Designing a minibinder for an Arthrobacter alpha/beta hydrolase

A methionine, with its long, flexible, nonpolar side chain, projected from a helix beside a beta strand of the target, an alpha/beta hydrolase family protein from Arthrobacter.

Target sequence: MISRSPGNSLEPMGEETVIVGHSFRSSMALLRLAASAPEPLPRGMVLLATPFWGQEDWQAKYALPADFTLPPGLPVFLHHCRDDGTVPFEHLDSYERLLPDAVIRRHETGGHQFEERMDAVAGDMAALGS

Starting binder, 80 residues: MSFRGAELVYSDEEIRVYRTPDGEYFAYIAPSGQFPIPFDEPELSEEERIRALVKFARALIRELKKLGFKMEPPKPYSAQ

Co-folded model of the target and the binder:
Amino acid sequence: MISRSPGNSLEPMGEETVIVGHSFRSSMALLRLAASAPEPLPRGMVLLATPFWGQEDWQAKYALPADFTLPPGLPVFLHHCRDDGTVPFEHLDSYERLLPDAVIRRHETGGHQFEERMDAVAGDMAALGS
Amino acid sequence: MSFRGAELVYSDEEIRVYRTPDGEYFAYIAPSGQFPIPFDEPELSEEERIRALVKFARALIRELKKLGFKMEPPKPYSAQ
């Protein structure tokens, strides 16, 4: 099969890197982005089942700043399954409101671990890696 | 996002897992586009984190292969 490469990168970091995060680590990746933009930025981010902190029982110390916006031109995909029993699906609605430039992927099933849903995740990764 | 100073803690033909000095873990795969996959559950042991990351990365590799990607051995990770 044909290998797809964005180029001959000497570094697996920065522009040639696609960040895939899950659950707590997804929210930490966003918090790191908010605290200081990495240099260079990743090629894009695919974030799964991401908690939206600072509301109800979700600790405020992990919350993104209310005025946070994504760096211009950074593709960010946020995926969540309606049947997630760990992070309520409604957190995705909060991200859609905070981050209007993010791409939102709503799934009916897959749970917190994205069982039988990794095809959608890989699709977004592949689009970033082409 | 720089993963400078990361230490290799797992390696096979398609997947490498690194630990940063901050105690973060990521999987690195090379379908000719490097995909660090930061994955961390706060209460897991190192062995459990590695196992979870490898399982996650393997599932992604399976789907990428269906999309036509050919997996190559990951190059050694190096932050400049």
């Amino acid at each position: 099969m044909i290998s797809r490469s964005p180029g001959n990168s000497l570094e697996p970091m920065g522009e040639e890197t696609v960040i895939v995060g899950h659950s707590f680590r997804s929210s930490m990746a966003l918090l790191r982005l908010a605290a200081s933009a990495p240099e260079p930025l990743p090629r894009g981010m695919v974030l799964l089942a991401t908690p939206f902190w600072g509301q109800e029982d979700w600790q405020a110390k992990y919350a993104l700043p209310a005025d946070f916006t994504l760096p211009p031109g950074l593709p960010v995909f946020l995926h969540h399954c309606r049947d997630d029993g760990t992070v309520p699906f409604e957190h995705l609605d909060s991200y859609e409101r905070l981050l209007p430039d993010a791409v939102i992927r709503r799934h009916e099933t897959g749970g917190h671990q994205f069982e039988e849903r990794m095809d959608a995740v890989a699709g977004d990764m592949a689009a970033l890696g082409s | 996002m720089s993963f400078r100073g990361a230490e290799l803690v797992y390696s096979d033909e398609e997947i490498r897992v690194y630990r940063t000095p901050d105690g973060e873990y990521f999987a690195y795969i090379a379908p000719s586009g490097q995909f660090p996959i930061p994955f961390d559950e706060p209460e897991l042991s190192e062995e459990e984190r590695i196992r979870a990351l490898v399982k996650f990365a393997r599932a992604l590799i399976r789907e990428l292969k269906k999309l036509g990607f050919k997996m190559e051995p990951p190059k050694p990770y190096s932050a400049q």

Every structure and binding outcome here came from computation, and none was measured.

The methionine was the target's Met118. The binder's first helix lay against it, while the binder's fourth strand ran beside target residues Val18 to His22. Each design edited the best binder so far, called the baseline, which at first was the starting sequence. Edited positions always belong to the binder, and the residues they touch to the target.

The first design was E24L + K75Y. Glu24 had formed salt bridges with the target's Arg25 and Arg32, while Lys75 had no lasting contact. With these edits in place, predicted binding was worse. Leu24 still rested against Arg25, Tyr75 found no partner, and the binder shifted. Removing a negative charge from beside the arginines was the likely cost.

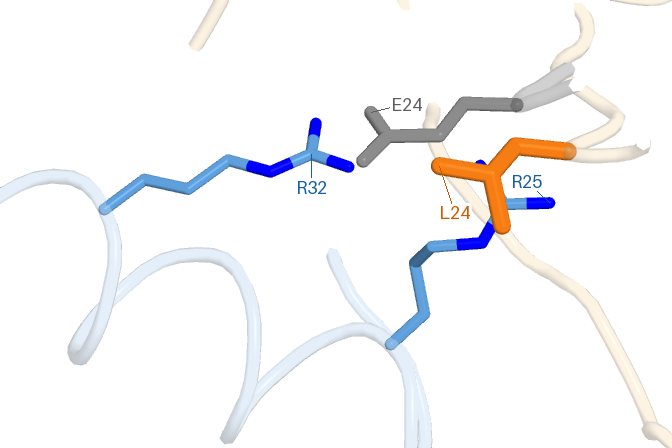
E24L near target Arg25 and Arg32, with the old side chain gray, the new one orange and target residues blue. Dashes in these pictures mark polar contacts in a single prediction; the text follows the consensus of the predictions, so the two can differ.

In A59K + E63D, both edits fell on the helix, where Ala59 had touched the target's Met118 and Glu63 had lain across Met118, Asp119 and Ala122. Against the baseline, this was predicted to be a far poorer binder. No reliable complex emerged. Lysine may have been too large for the space beside Met118, or aspartate too short to cover it.

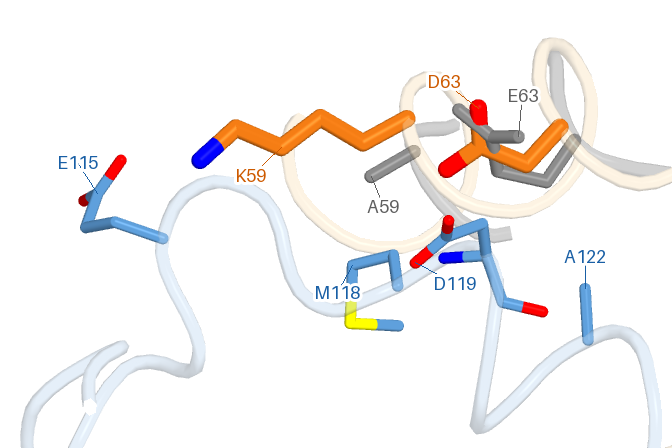
A59K + E63D near target Glu115, Met118, Asp119 and Ala122.

Next came L60V + G68A. Leu60 had nestled among the target's Met118, Val121, Ala122 and Met125, while Gly68 had no regular partner. Predicted engagement fell sharply, and the binder could not be placed with confidence. Valine is shorter and less suited to helices, so it may have underfilled the patch, although alanine could also have strained the loop.

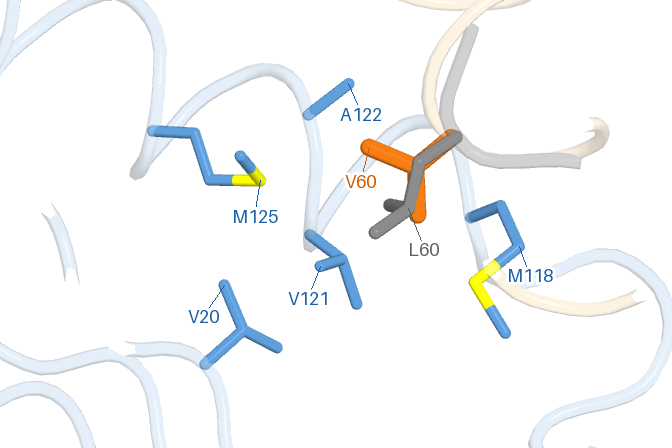
L60V near target Met118, Val121, Ala122 and Met125.

L64I + Y77S replaced a leucine resting on the target's Ala122 and a tyrosine against Pro12 and Met13. The edits were expected to make it bind worse. Ile64 only grazed Ala122 and Met125, and Ser77 hydrogen-bonded to the backbone of Pro6. As the binder moved, its Phe35 and Pro36 lost packing contacts, which may explain the decline.

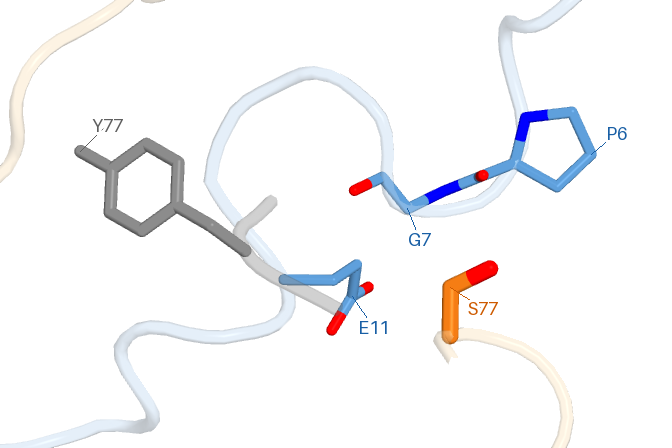
Y77S near target Pro6, Gly7 and Glu11, with the old binder laid onto the new pose.

Y77N + Q80W removed the same tyrosine from the target's Pro12 and Met13 and changed Gln80, which had no persistent contact. Estimated affinity was close to the baseline's, and the edits were not kept. In a shifted pose, Asn77 lost touch while Trp80 settled on Met13, perhaps one aromatic ring substituting for another.

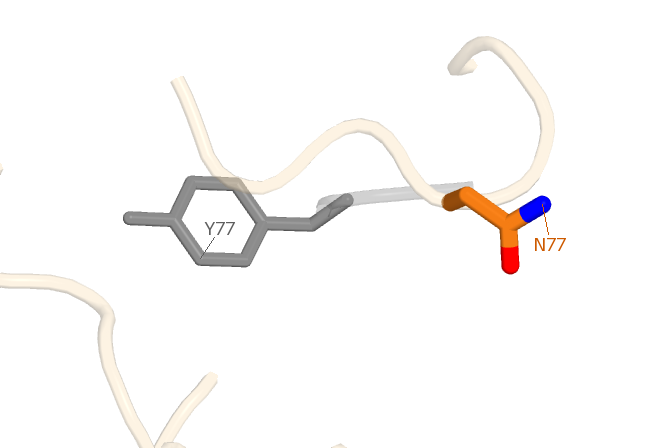
Y77N, with the old binder laid onto the new pose and no target residue close enough to draw.

E63N + L67I changed the glutamate spanning the target's Met118, Asp119 and Ala122, and a leucine on Ala122. If these edits were introduced, binding was predicted to weaken. The binder shifted, Asn63 no longer reached Ala122, and Ile67 merely brushed Ala122 and Ala126. Poorer coverage of the target helix was a plausible cause.

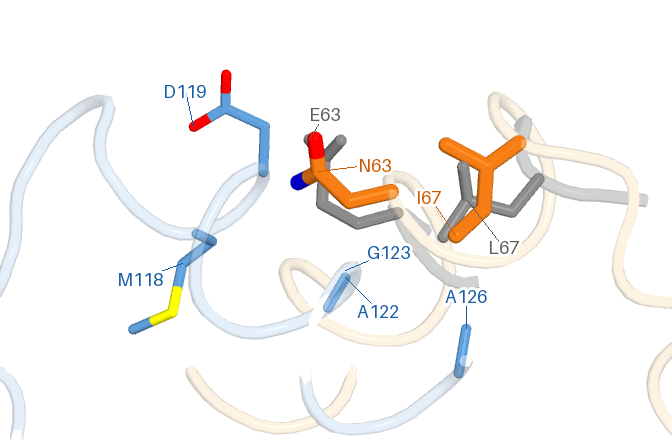
E63N + L67I near target Met118, Asp119, Ala122 and Ala126.

In P38L + F69K, Pro38 had sat against the target's Ile19 and Val20, and Phe69 against Ala126. With this pair in place, predicted binding was far better, and the design became the baseline. Leu38 formed backbone hydrogen bonds with Val20 and His22, while Lys69 still touched Ala126. The binder repositioned, bringing its Tyr18 and Phe26 onto the target's Leu10 but losing the salt bridge to Arg32. Proline lacks a backbone NH, so replacing it probably let the strands pair more fully, though neither edit was tested alone.

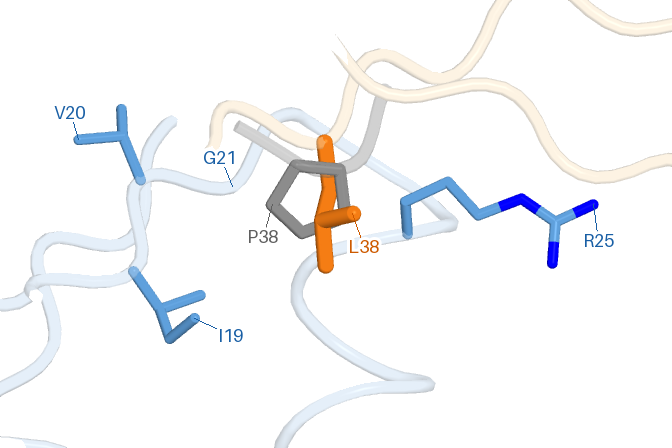
P38L near target Ile19, Val20, Gly21 and Arg25.

S2P + K55V + L60N followed. Ser2 had skimmed the target's Met13, Arg32 and Glu39, Lys55 had no stable contact, and Leu60 had covered Met118, Val121 and Met125. This was predicted to be a much poorer binder than the baseline. Pro2 met Ser9 and Leu10, Val55 stayed unengaged, and Asn60 retained only Met125. The binder's Tyr18 and Phe26 also left Leu10. A short polar amide in a nonpolar patch was the likeliest problem.

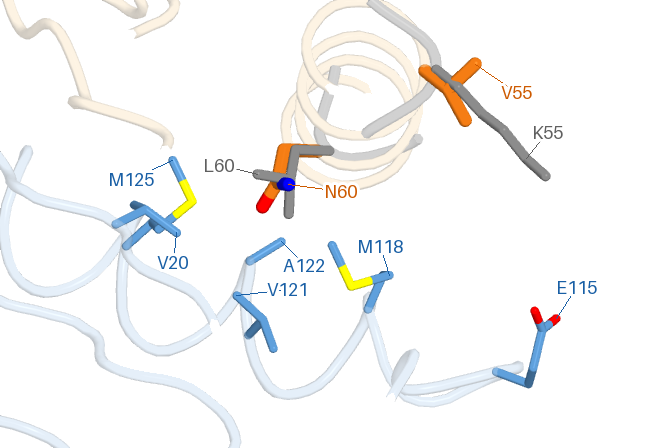
K55V + L60N near target Glu115, Met118, Val121 and Met125.

Before Q34P + F39K + S78P, Gln34 had lightly touched the target's Glu16, Val18 and Gly129, Phe39 had leaned on His22, and Ser78 had grazed Ser9. Predicted engagement strengthened, and all three edits were carried forward. Pro34 lay against Glu16 and Thr17 and hydrogen-bonded to the Val18 backbone, which proline can do through its carbonyl. Lys39 kept His22 and added a hydrogen bond to Gln113, while Pro78 met Leu10. Firmer anchoring at both ends of the strand may have helped.

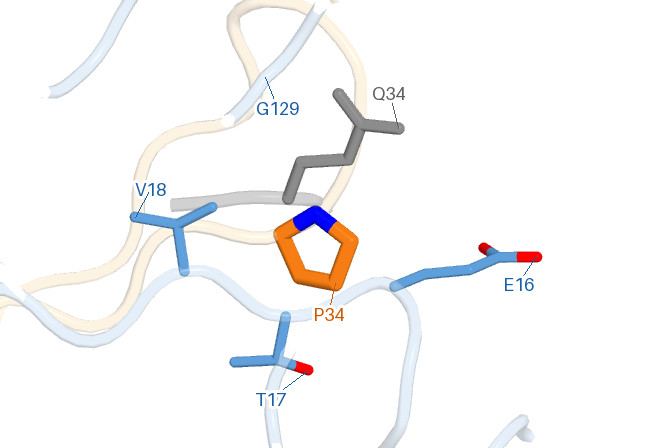
Q34P near target Glu16, Thr17, Val18 and Gly129.

K39Y + Y77L exchanged the lysine contacting the target's His22 and Gln113, and the tyrosine on Met13. These edits were expected to make it bind worse. Tyr39 preserved both contacts, including the hydrogen bond, whereas Leu77 scarcely reached Met13. Thinner packing there was a possible cause, but the contacts did not settle it.

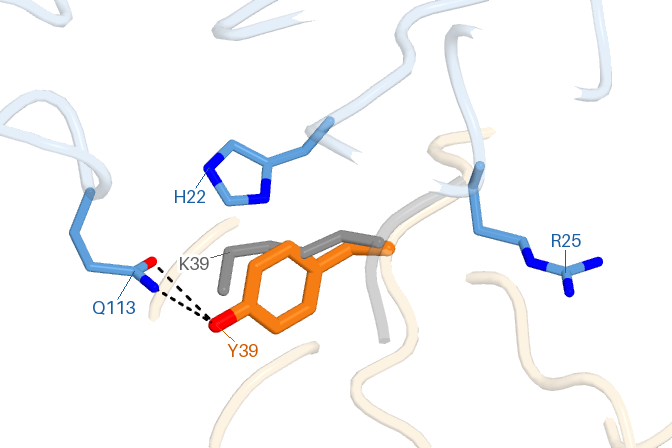
K39Y near target His22, Arg25 and Gln113.

In S32G + P36V, Ser32 had no consistent partner, while Pro36 had touched the target's Thr17 and Ile19 and hydrogen-bonded to the Val20 backbone. Estimated affinity rose above the baseline's, and this design took its place. Val36 kept those contacts and added a backbone hydrogen bond to Val18, and Gly32 made one to Ser130. Valine suits strands and supplies an NH, while glycine may have let the loop bend toward the target. Either could have contributed.

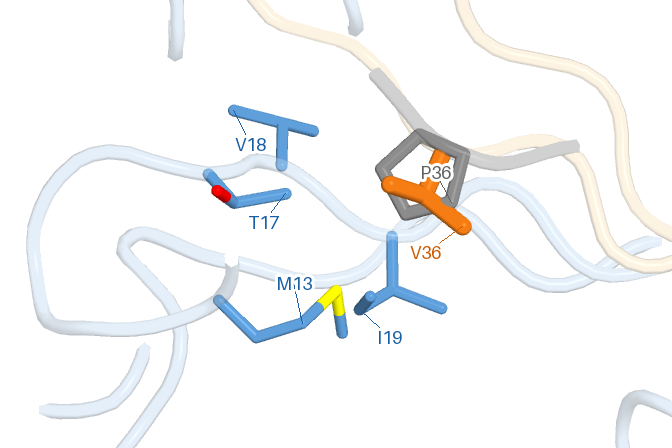
P36V near target Met13, Thr17, Val18 and Ile19.

F35M + K39A altered the phenylalanine on the target's Val18 and Met125, and the lysine at His22 and Gln113. Once they were introduced, binding was predicted to stay about the same, so the baseline stood. Met35 covered the same residues as the ring had, while Ala39 only brushed His22. The hydrogen bonds to Gln113 and Ser130 disappeared, suggesting that neither was essential.

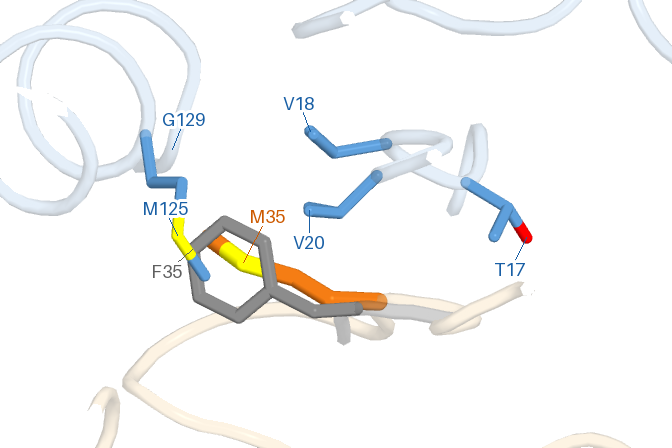
F35M near target Val18, Val20 and Met125.

R4Q + K69Q changed an arginine without a lasting contact and the lysine on the target's Ala126. With both in place, predicted binding was much the same, and neither was retained. Gln4 stayed unengaged and Gln69 made only slight contact with Ala126, so these positive charges seemed dispensable.

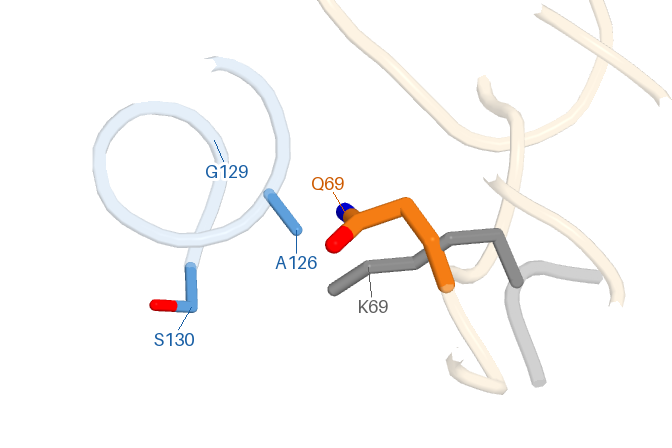
K69Q near target Ala126, Gly129 and Ser130.

F3Y + E41D involved residues that had only grazed the target, Phe3 at Met13 and Glu41 at Gln113. The binder was predicted to be essentially unchanged, and the baseline remained. Tyr3 skimmed Ile19, Arg25 and Arg32, and Asp41 lost contact. Conservative edits at the rim apparently had little to disturb.

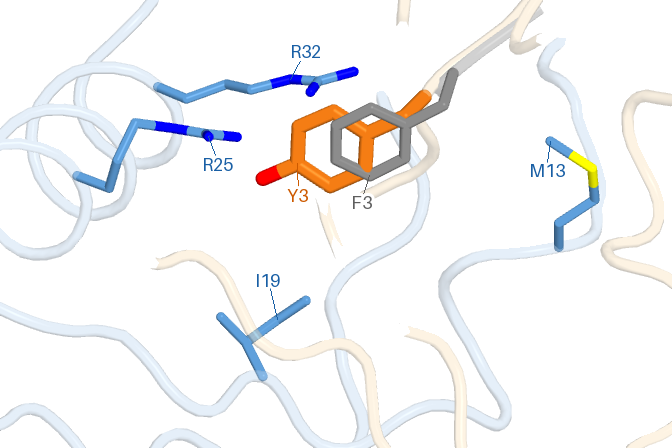
F3Y near target Met13, Ile19, Arg25 and Arg32.

In I37M + F56N, Ile37 had brushed the target's Val20, while Phe56 had fitted against His22, Leu48 and Met118. Predicted engagement faded greatly. Met37 lightly touched Val20 and His22, but Asn56 held no contact, and the shifted binder lost hydrogen bonds to Arg25 and Ser130. Losing the large ring probably left a hollow that asparagine could not fill.

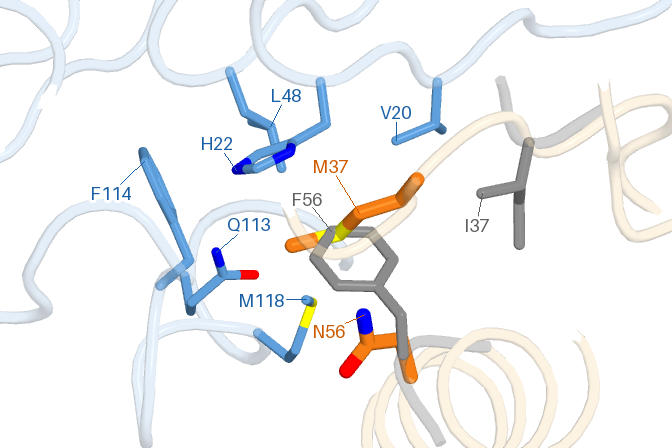
I37M + F56N near target Val20, His22, Leu48 and Met118.

E41V + L67V replaced the glutamate grazing the target's Gln113 and the leucine on Ala122. The edits were expected to make it bind no differently, and were not adopted. Val41 found no partner and Val67 just reached Ala126. This tolerance hinted that the earlier decline with E63N + L67I owed more to position 63, although the baseline had since changed.

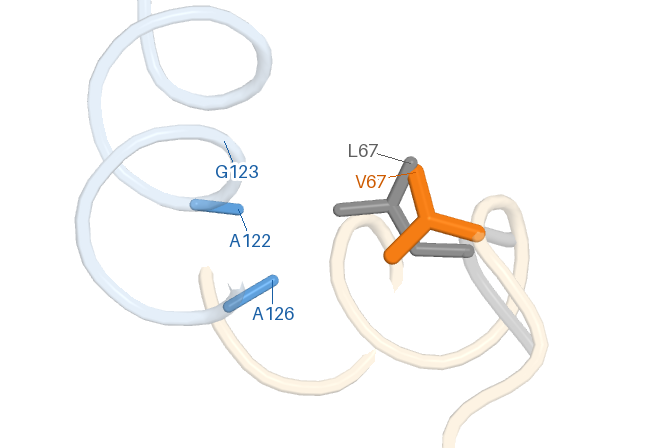
L67V near target Ala122, Gly123 and Ala126.

L60E + E63K changed the leucine on the target's Met118, Val121 and Met125, and the glutamate against Met118 and Asp119. Estimated affinity was lower than the baseline's. Glu60 kept the leucine's partners, and Lys63 gained Ala122 and a salt bridge with Asp119, but the binder's Phe56, Ala59 and Leu64 each lost packing. Burying a carboxylate among nonpolar residues probably cost more than the salt bridge returned.

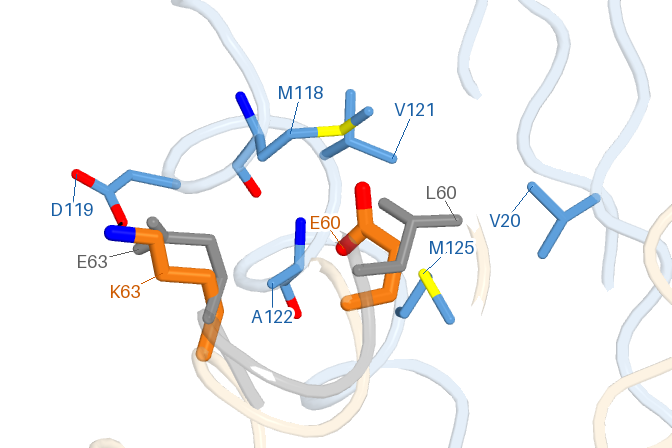
L60E + E63K near target Met118, Asp119, Val121 and Met125.

The best design overall was therefore the one completed by S32G + P36V, which also carried P38L + F69K and Q34P + F39K + S78P. It was predicted to bind far better than the starting binder, with a confidently modelled interface.

Final sequence: MSFRGAELVYSDEEIRVYRTPDGEYFAYIAPGGPFVILKDEPELSEEERIRALVKFARALIRELKKLGKKMEPPKPYPAQ

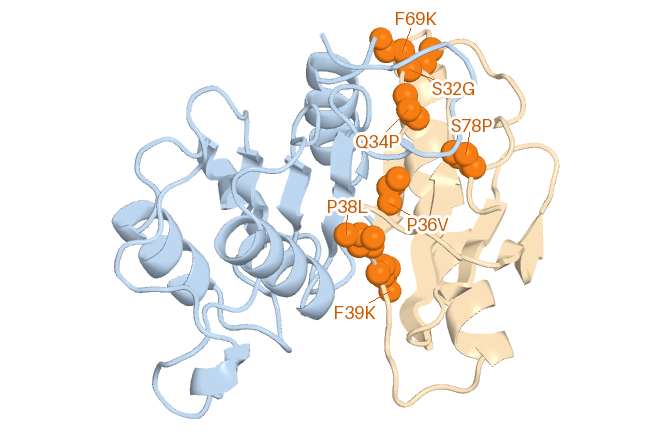
The whole final complex, with the target pale blue, the binder pale orange and side chains that differ from the start as orange spheres.

The predictions favored a binder that paired its backbone with the target strand from Val18 to His22. That meant valine and leucine at binder positions 36 and 38, where proline had withheld an NH, although proline was accommodated at position 34. They also favored nonpolar cover for the neighboring surface: Phe56 against the target's Leu48 and Met118, Leu60 against Met118, Val121 and Met125, and phenylalanine or methionine at position 35 over Val18. Small Ala59, long Glu63 and Leu64 completed the helix face, and acidic Glu24 complemented the target's Arg25.

Because edits always came in groups, these individual preferences remained inferences. Binder positions 3, 4, 41 and 69 appeared tolerant, and positions 39 and 67 accepted smaller residues. What the predictions most disfavored were designs with a smaller, polar or charged replacement for Phe56 or Leu60, or with a bulky residue at 59 beside a shortened one at 63, all around the target's Met118.